# Mutating a minibinder against a Pseudomonas Ada metal-binding domain-containing protein

Target sequence: MSQQPDPCNAYHTDEQRWAAVLARDAAADGAFVYAVKTTGVYCRPSSSARRPRRENVEFFATAEAAEAAGYRPSRRAAGDRLSLIHISEPTRHSL

Starting binder sequence: NEEEEEEEEEEGLSPEEREENFRLIVMNMAARNPRALRYYRIFRRLSRLRRRYIIRRFRRALRHYSLERAMMVWMLLVRRLAQ

All structures here were computed rather than measured, and each effect on binding reflects how a prediction model rated the interface.

## Around the target's Leu22 and Arg51

The first candidate, Arg18Phe, had lower predicted affinity than the starting design, which remained the running best. Arg18, in binder helix 2, had made no steady target contact, whereas the phenylalanine lay against target Leu22. The pose shifted, and although other contacts formed, binder Leu24 left Leu22 and binder Arg23 lost its salt bridge to target Glu15. The new packing may have displaced more useful interactions.

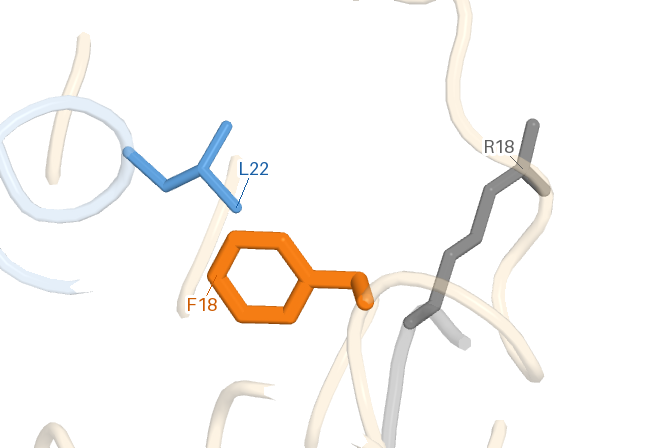
Arg18Phe near target Leu22, with the old binder laid onto the new pose, the old side chain gray, the new one orange and the target residue blue. Dashes in these pictures mark polar contacts in a single prediction; some don't hold up in repeat predictions, and the text doesn't count them.

Arg63Asp, in binder helix 4, was predicted to improve binding and became the running best. The arginine had only grazed target Arg24, while the aspartate, in a shifted pose, formed salt bridges with target Arg24 and Arg51. Reversing the charge probably suited this positive patch.

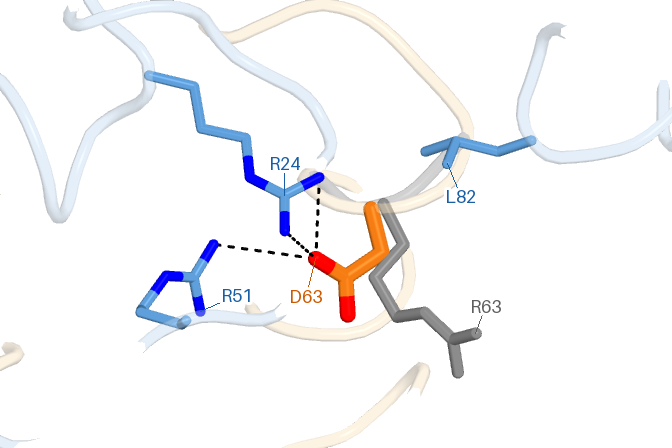
Arg63Asp with target Arg24, Arg51 and Leu82, the old binder overlaid on the new pose.

Leu24Ser was far inferior to the running best by the score. From binder helix 2, the leucine had rested against target Glu15, Ala19 and Leu22; with serine, the binder could not be placed reliably. A small polar side chain presumably could not replace that nonpolar surface.

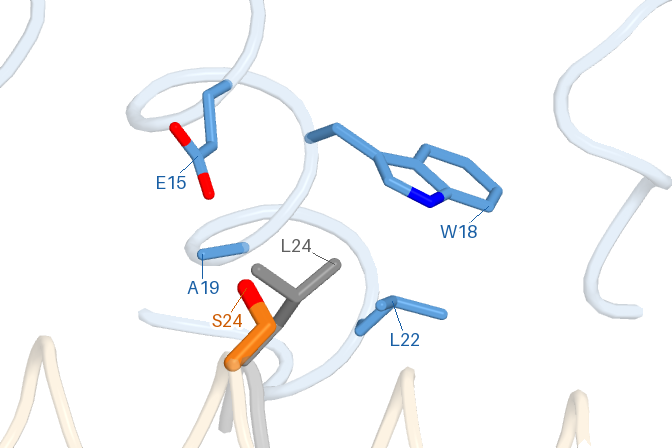
Leu24Ser laid onto the earlier design's pose, beside target Glu15, Trp18, Ala19 and Leu22.

Arg59Trp, in binder helix 4, was predicted to impair binding and was set aside. Arg59 had touched target Arg51 despite their like charges, and tryptophan kept that contact while reaching target Leu22. However, the binder moved: its Leu24 lost target Ala19 and Leu22, and its Asn28 lost a hydrogen bond to target Asp25. Those losses may have outweighed the relief of charge repulsion.

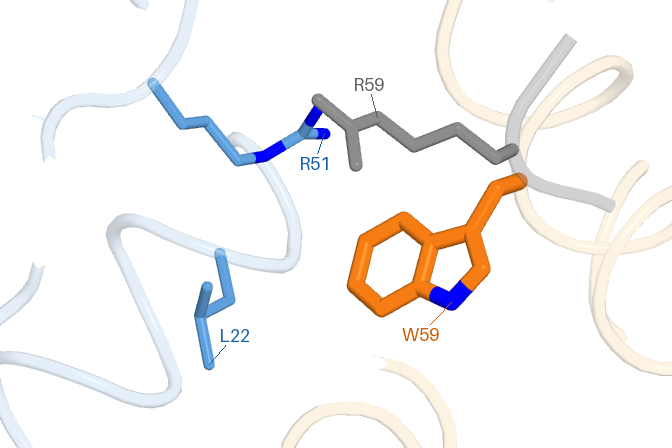
Arg59Trp beside target Leu22 and Arg51.

With Leu67Phe, predicted affinity was much lower. The leucine, in binder helix 5, had sat against target Ala23. The candidate yielded no trustworthy pose, so a poor fit of the larger, rigid ring is only a possible explanation.

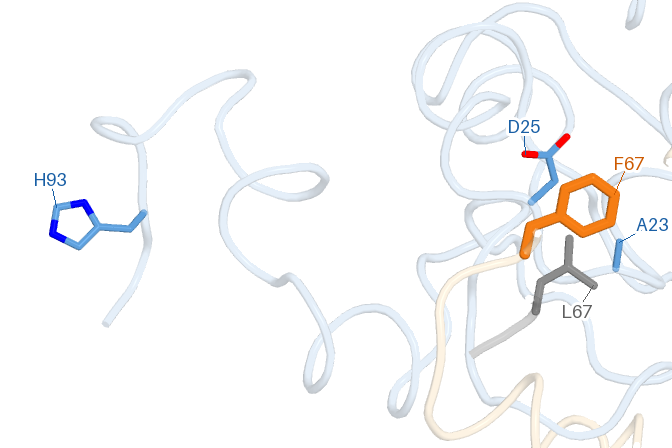
Leu67Phe with target Ala23, Asp25 and His93.

Gly12Arg/Leu13Trp, where binder helix 1 runs into a loop, left predicted affinity about the same and was not kept. The Gly12 backbone had hydrogen-bonded to target Arg53, which Leu13 only brushed. In the new pose, Arg12 skimmed the target from Arg50 to Arg53, and Trp13 lay against target Leu22, Arg51 and Arg53. The added packing and the lost hydrogen bond may have roughly cancelled.

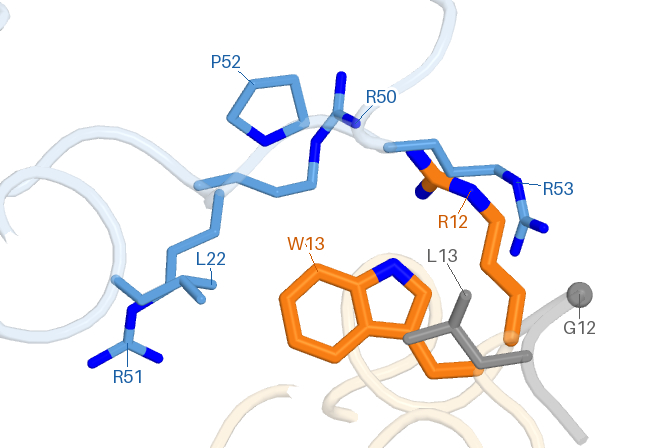
Gly12Arg/Leu13Trp near target Leu22, Arg50, Arg51, Pro52 and Arg53.

## The target surface from Tyr11 to Asp25

Asn28Leu/Tyr65Phe was superior by the score and joined Asp63 in the running best. Asn28, in binder helix 2, had touched target Ala19 and hydrogen-bonded to Asp25. Leucine gave up that bond but spread across target Tyr11, Ala19, Ala20 and Asp25, and the shifted pose also brought binder Leu67 against Asp25. In binder helix 4, Tyr65 had contacted target Ile87, whereas Phe65 had no steady partner. Broader nonpolar packing by Leu28 was a plausible reason for the gain, but neither mutation was tried alone.

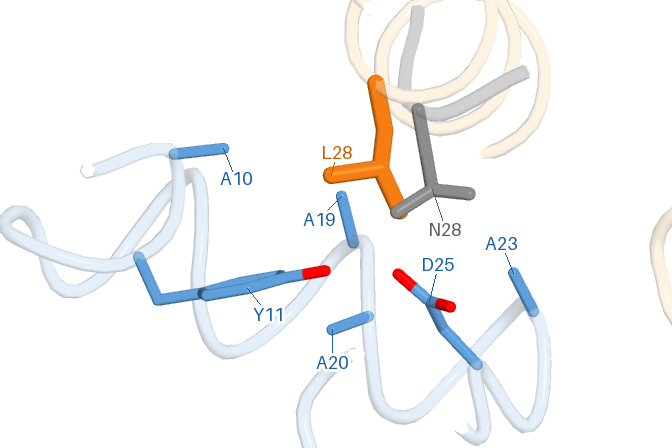
Asn28Leu among target Tyr11, Ala19, Ala20 and Asp25.

Glu5Ser was predicted to be harmless but offered no advantage, and was not carried forward. Neither side chain at this position in binder helix 1 made steady contact with the target.

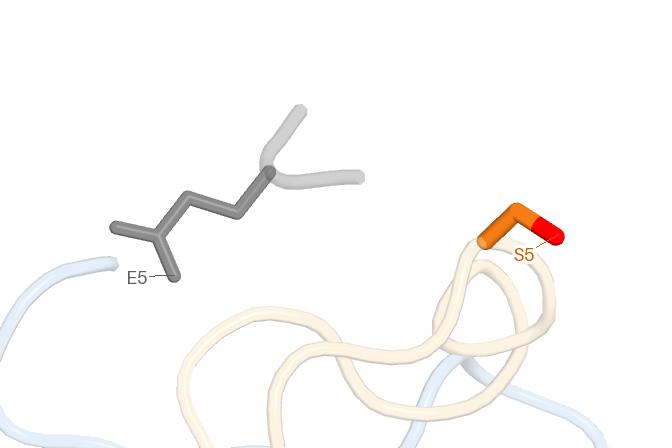
Glu5Ser, with the old binder laid onto the new pose and no target residue near enough to draw.

Leu62Asp, in binder helix 4, lowered predicted affinity. Both leucine and aspartate touched target Ala23, though the pose changed. Alanine's methyl group offers a carboxylate nothing in exchange for the water it sheds, which may explain the cost.

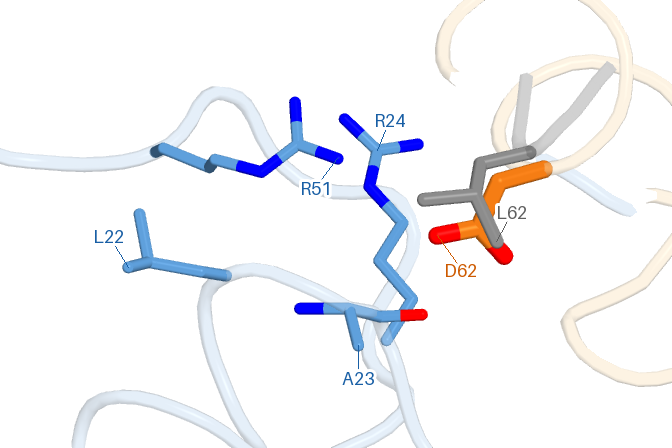
Leu62Asp with target Leu22, Ala23, Arg24 and Arg51, the old binder overlaid on the new pose.

At the same position, Leu62Phe was predicted to be harmful. The ring retained target Ala23 and reached Arg24, but binder Leu67 came away from target Ala23 and Asp25. Being nonpolar was apparently not enough, since extra bulk could disturb a neighbour's packing.

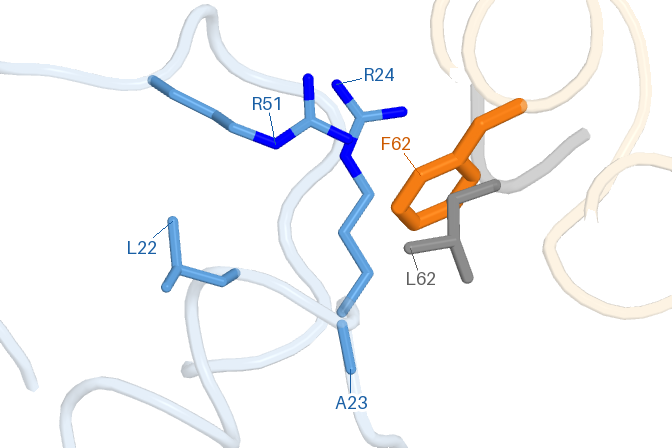
Leu62Phe beside target Leu22, Ala23, Arg24 and Arg51.

Leu24Arg/Leu28Phe was predicted to impair binding severely. In the running best, Leu24 had touched target Glu15, while Leu28 had covered target Tyr11, Ala19, Ala20 and Asp25. An arginine might in principle have paired with Glu15, but no dependable pose emerged, and the damage could not be assigned to either mutation.

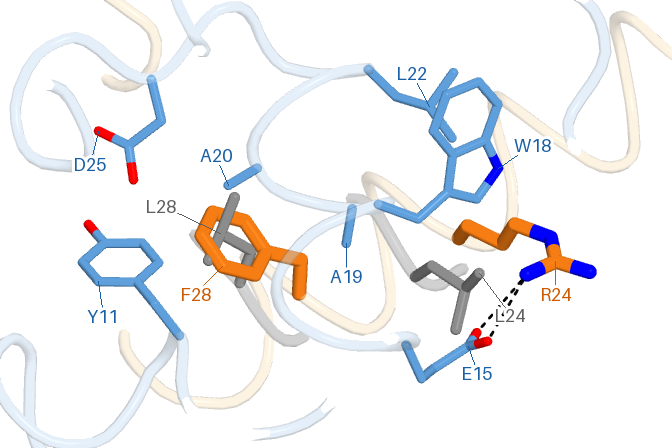
Leu24Arg/Leu28Phe with target Tyr11, Glu15, Ala19, Ala20 and Asp25.

Leu28Lys gave far lower predicted affinity. The lysine formed a salt bridge with target Asp25 and lay along Ala19, Ala20 and Ala23, but lacked leucine's contact with Tyr11. As the pose shifted, binder Arg32 lost its own salt bridge to Asp25, and binder Leu24 and Leu67 parted from target Glu15 and Asp25, respectively. The new charge seemed to compete for an acid that already had a partner.

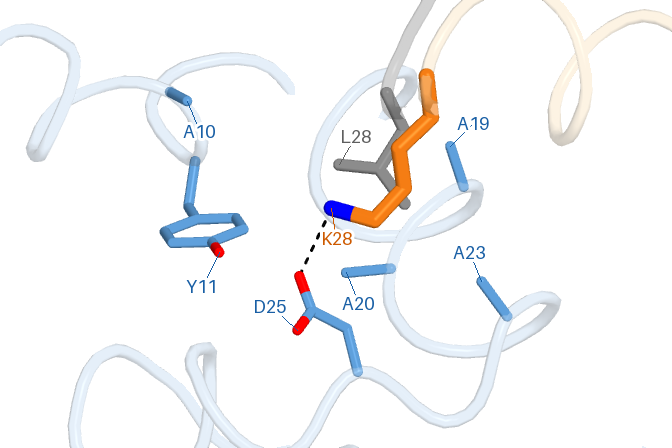
Leu28Lys among target Tyr11, Ala19, Ala20, Ala23 and Asp25.

Leu24Asn/Ile25Leu, in binder helix 2, was greatly inferior by the score. Where Leu24 had leaned on target Glu15, asparagine made only glancing contact with Glu15 and Ala19. Leu25 kept isoleucine's contacts with target Leu22 and Ala23 and added Ala19. In the altered pose, binder Leu28 lost Ala19 and binder Leu67 lost target Asp25. Either mutation, or both, could have unsettled the packing.

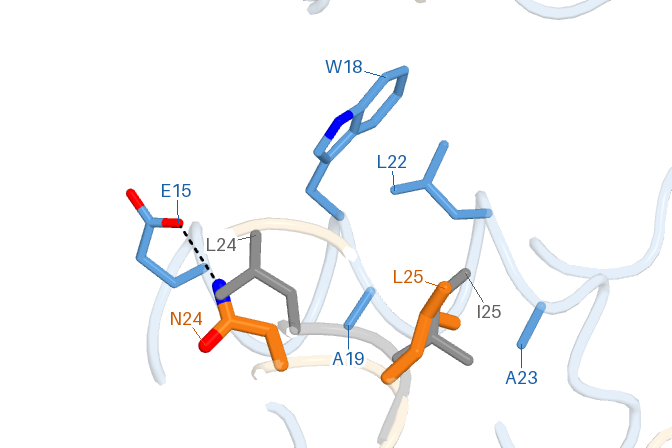
Leu24Asn/Ile25Leu near target Glu15, Ala19, Leu22 and Ala23.

Glu7Lys/Leu67His was predicted to be harmful. Binder position 7, in helix 1, had no steady target contact before or after. His67 preserved leucine's contacts with target Ala23 and Asp25 and added a hydrogen bond to the Ala23 backbone. The binder moved, its Arg59 gaining a hydrogen bond to the target's Leu22 backbone and its Leu28 leaving Asp25. These contacts did not clearly explain the decline.

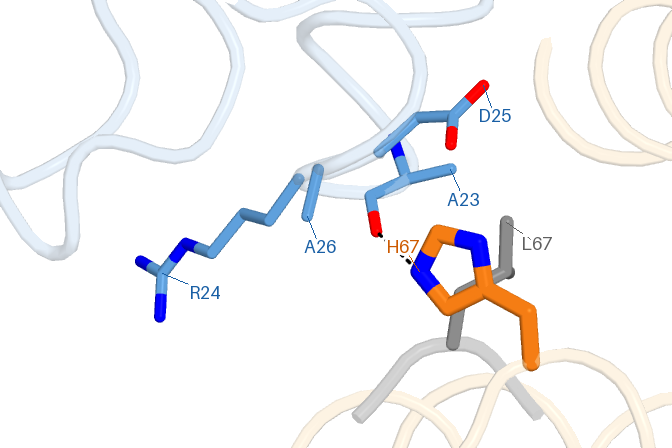
Leu67His with target Ala23, Arg24, Asp25 and Ala26.

## The target's Leu22, Ala23 and neighbouring arginines

Arg59Trp, now made on the running best carrying Leu28, Asp63 and Phe65, gave higher predicted affinity and was kept. Tryptophan maintained the contact with target Arg51 without placing a positive charge beside it, and the only loss elsewhere was between binder Leu28 and target Asp25. An aromatic ring can pair favourably with arginine's charged group. The earlier Arg59Trp candidate had lacked Asn28Leu/Tyr65Phe, so that pair may have let the binder accept the ring without changing pose.

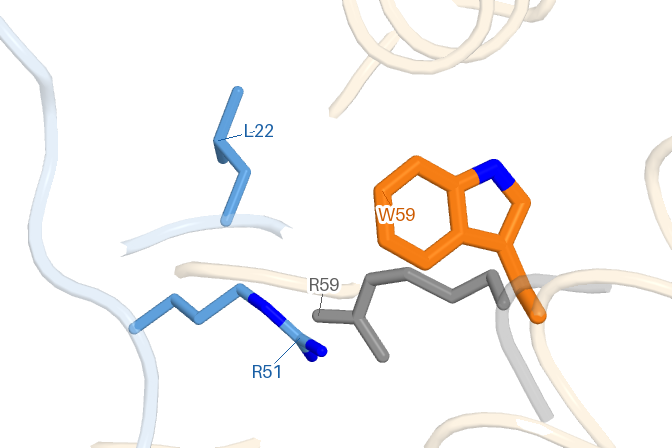
Arg59Trp with target Leu22 and Arg51.

Leu62Tyr was inferior to this new running best by the score. Tyrosine kept leucine's contact with target Ala23 and hydrogen-bonded to the backbone of Leu22 and Ala23, while binder Arg23 gained a salt bridge to target Glu15. Yet binder Ile25 lost Ala23, and binder Leu28 lost target Tyr11 and Ala20. As with phenylalanine here, the ring's local gains appeared to cost packing elsewhere.

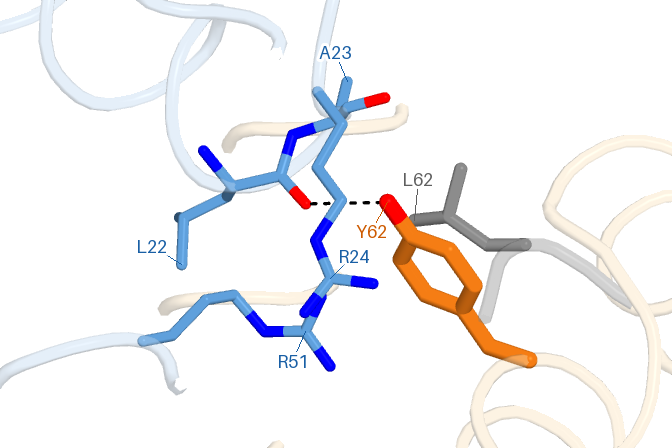
Leu62Tyr beside target Leu22, Ala23, Arg24 and Arg51.

Ile25Leu on its own was predicted to impair binding sharply. Isoleucine had covered target Leu22 and Ala23, whereas leucine covered Ala19 and Leu22. The shifted binder picked up contacts with target Arg53, but its Leu24 lost target Glu15 and its Leu28 lost target Tyr11 and Ala20. Since these side chains differ only in branching, shape probably mattered for seating helix 2. This mutation might also have accounted for the Leu24Asn/Ile25Leu result.

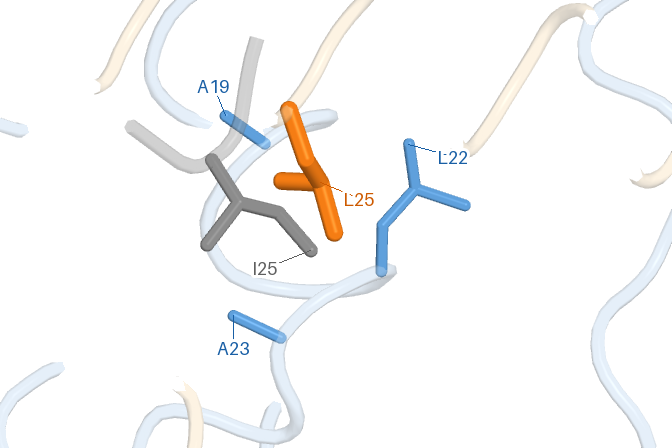
Ile25Leu near target Ala19, Leu22 and Ala23.

Glu6Asp/Trp59Arg lowered predicted affinity and was not adopted. Binder position 6, in helix 1, had no steady target contact in either form. Restoring Arg59 put a like charge back beside target Arg51, and the pose shifted. Binder Leu28 regained target Asp25, but binder Asp63 lost its salt bridge with Arg51. Renewed repulsion was a likely cause, consistent with the gain from Arg59Trp alone in this background.

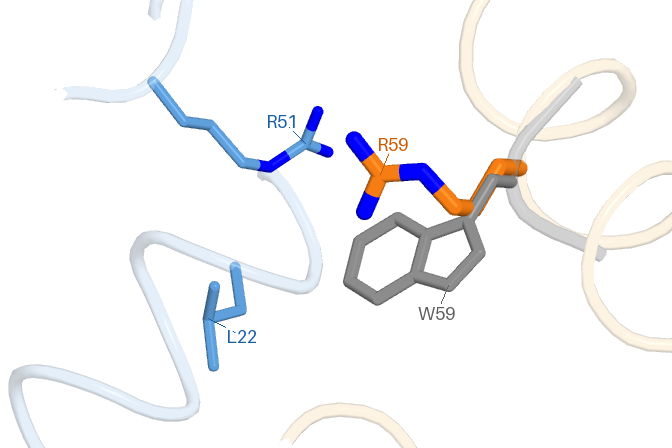
Trp59Arg with target Leu22 and Arg51, the old binder overlaid on the new pose.

## The interface as a whole

The overall best design carried Asn28Leu/Arg59Trp/Arg63Asp/Tyr65Phe. Its predicted affinity was far higher than that of the start, and its interface was modelled with confidence.

Final binder sequence: NEEEEEEEEEEGLSPEEREENFRLIVMLMAARNPRALRYYRIFRRLSRLRRRYIIRRFWRALDHFSLERAMMVWMLLVRRLAQ

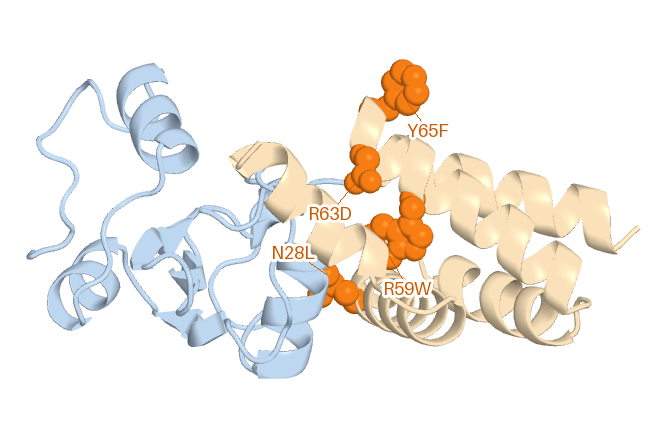
The whole final complex, with the target pale blue, the binder pale orange and the side chains that differ from the start as orange spheres.

The predictions favoured a binder that covered the target's alanine-rich helix with closely fitting aliphatic side chains. On binder helix 2, Leu24 met target Glu15, Ile25 met Leu22 and Ala23, and Leu28 spanned Tyr11, Gln16, Ala19 and Ala20. Binder Asn21 also touched target Leu22, while binder Leu62 and Leu67 converged on target Ala23, with Leu67 reaching Asp25 as well.

Around that core, the predictions favoured complementary charge. Binder Asp63 paired with target Arg24 and Arg51, and binder Arg32, which was never varied, paired with target Asp25 and hydrogen-bonded to Tyr11. At binder position 59, tryptophan was preferred to arginine against target Arg51, but only once Leu28 and Phe65 were present.

The predictions argued against serine at binder position 24, leucine at 25, lysine at 28, aspartate or an aromatic ring at 62, and phenylalanine at 18 or 67. Candidates with mutations in helix 1 brought no gain. Above all, they favoured preserving the fit of the aliphatic core over adding a hydrogen bond or salt bridge that disturbed it.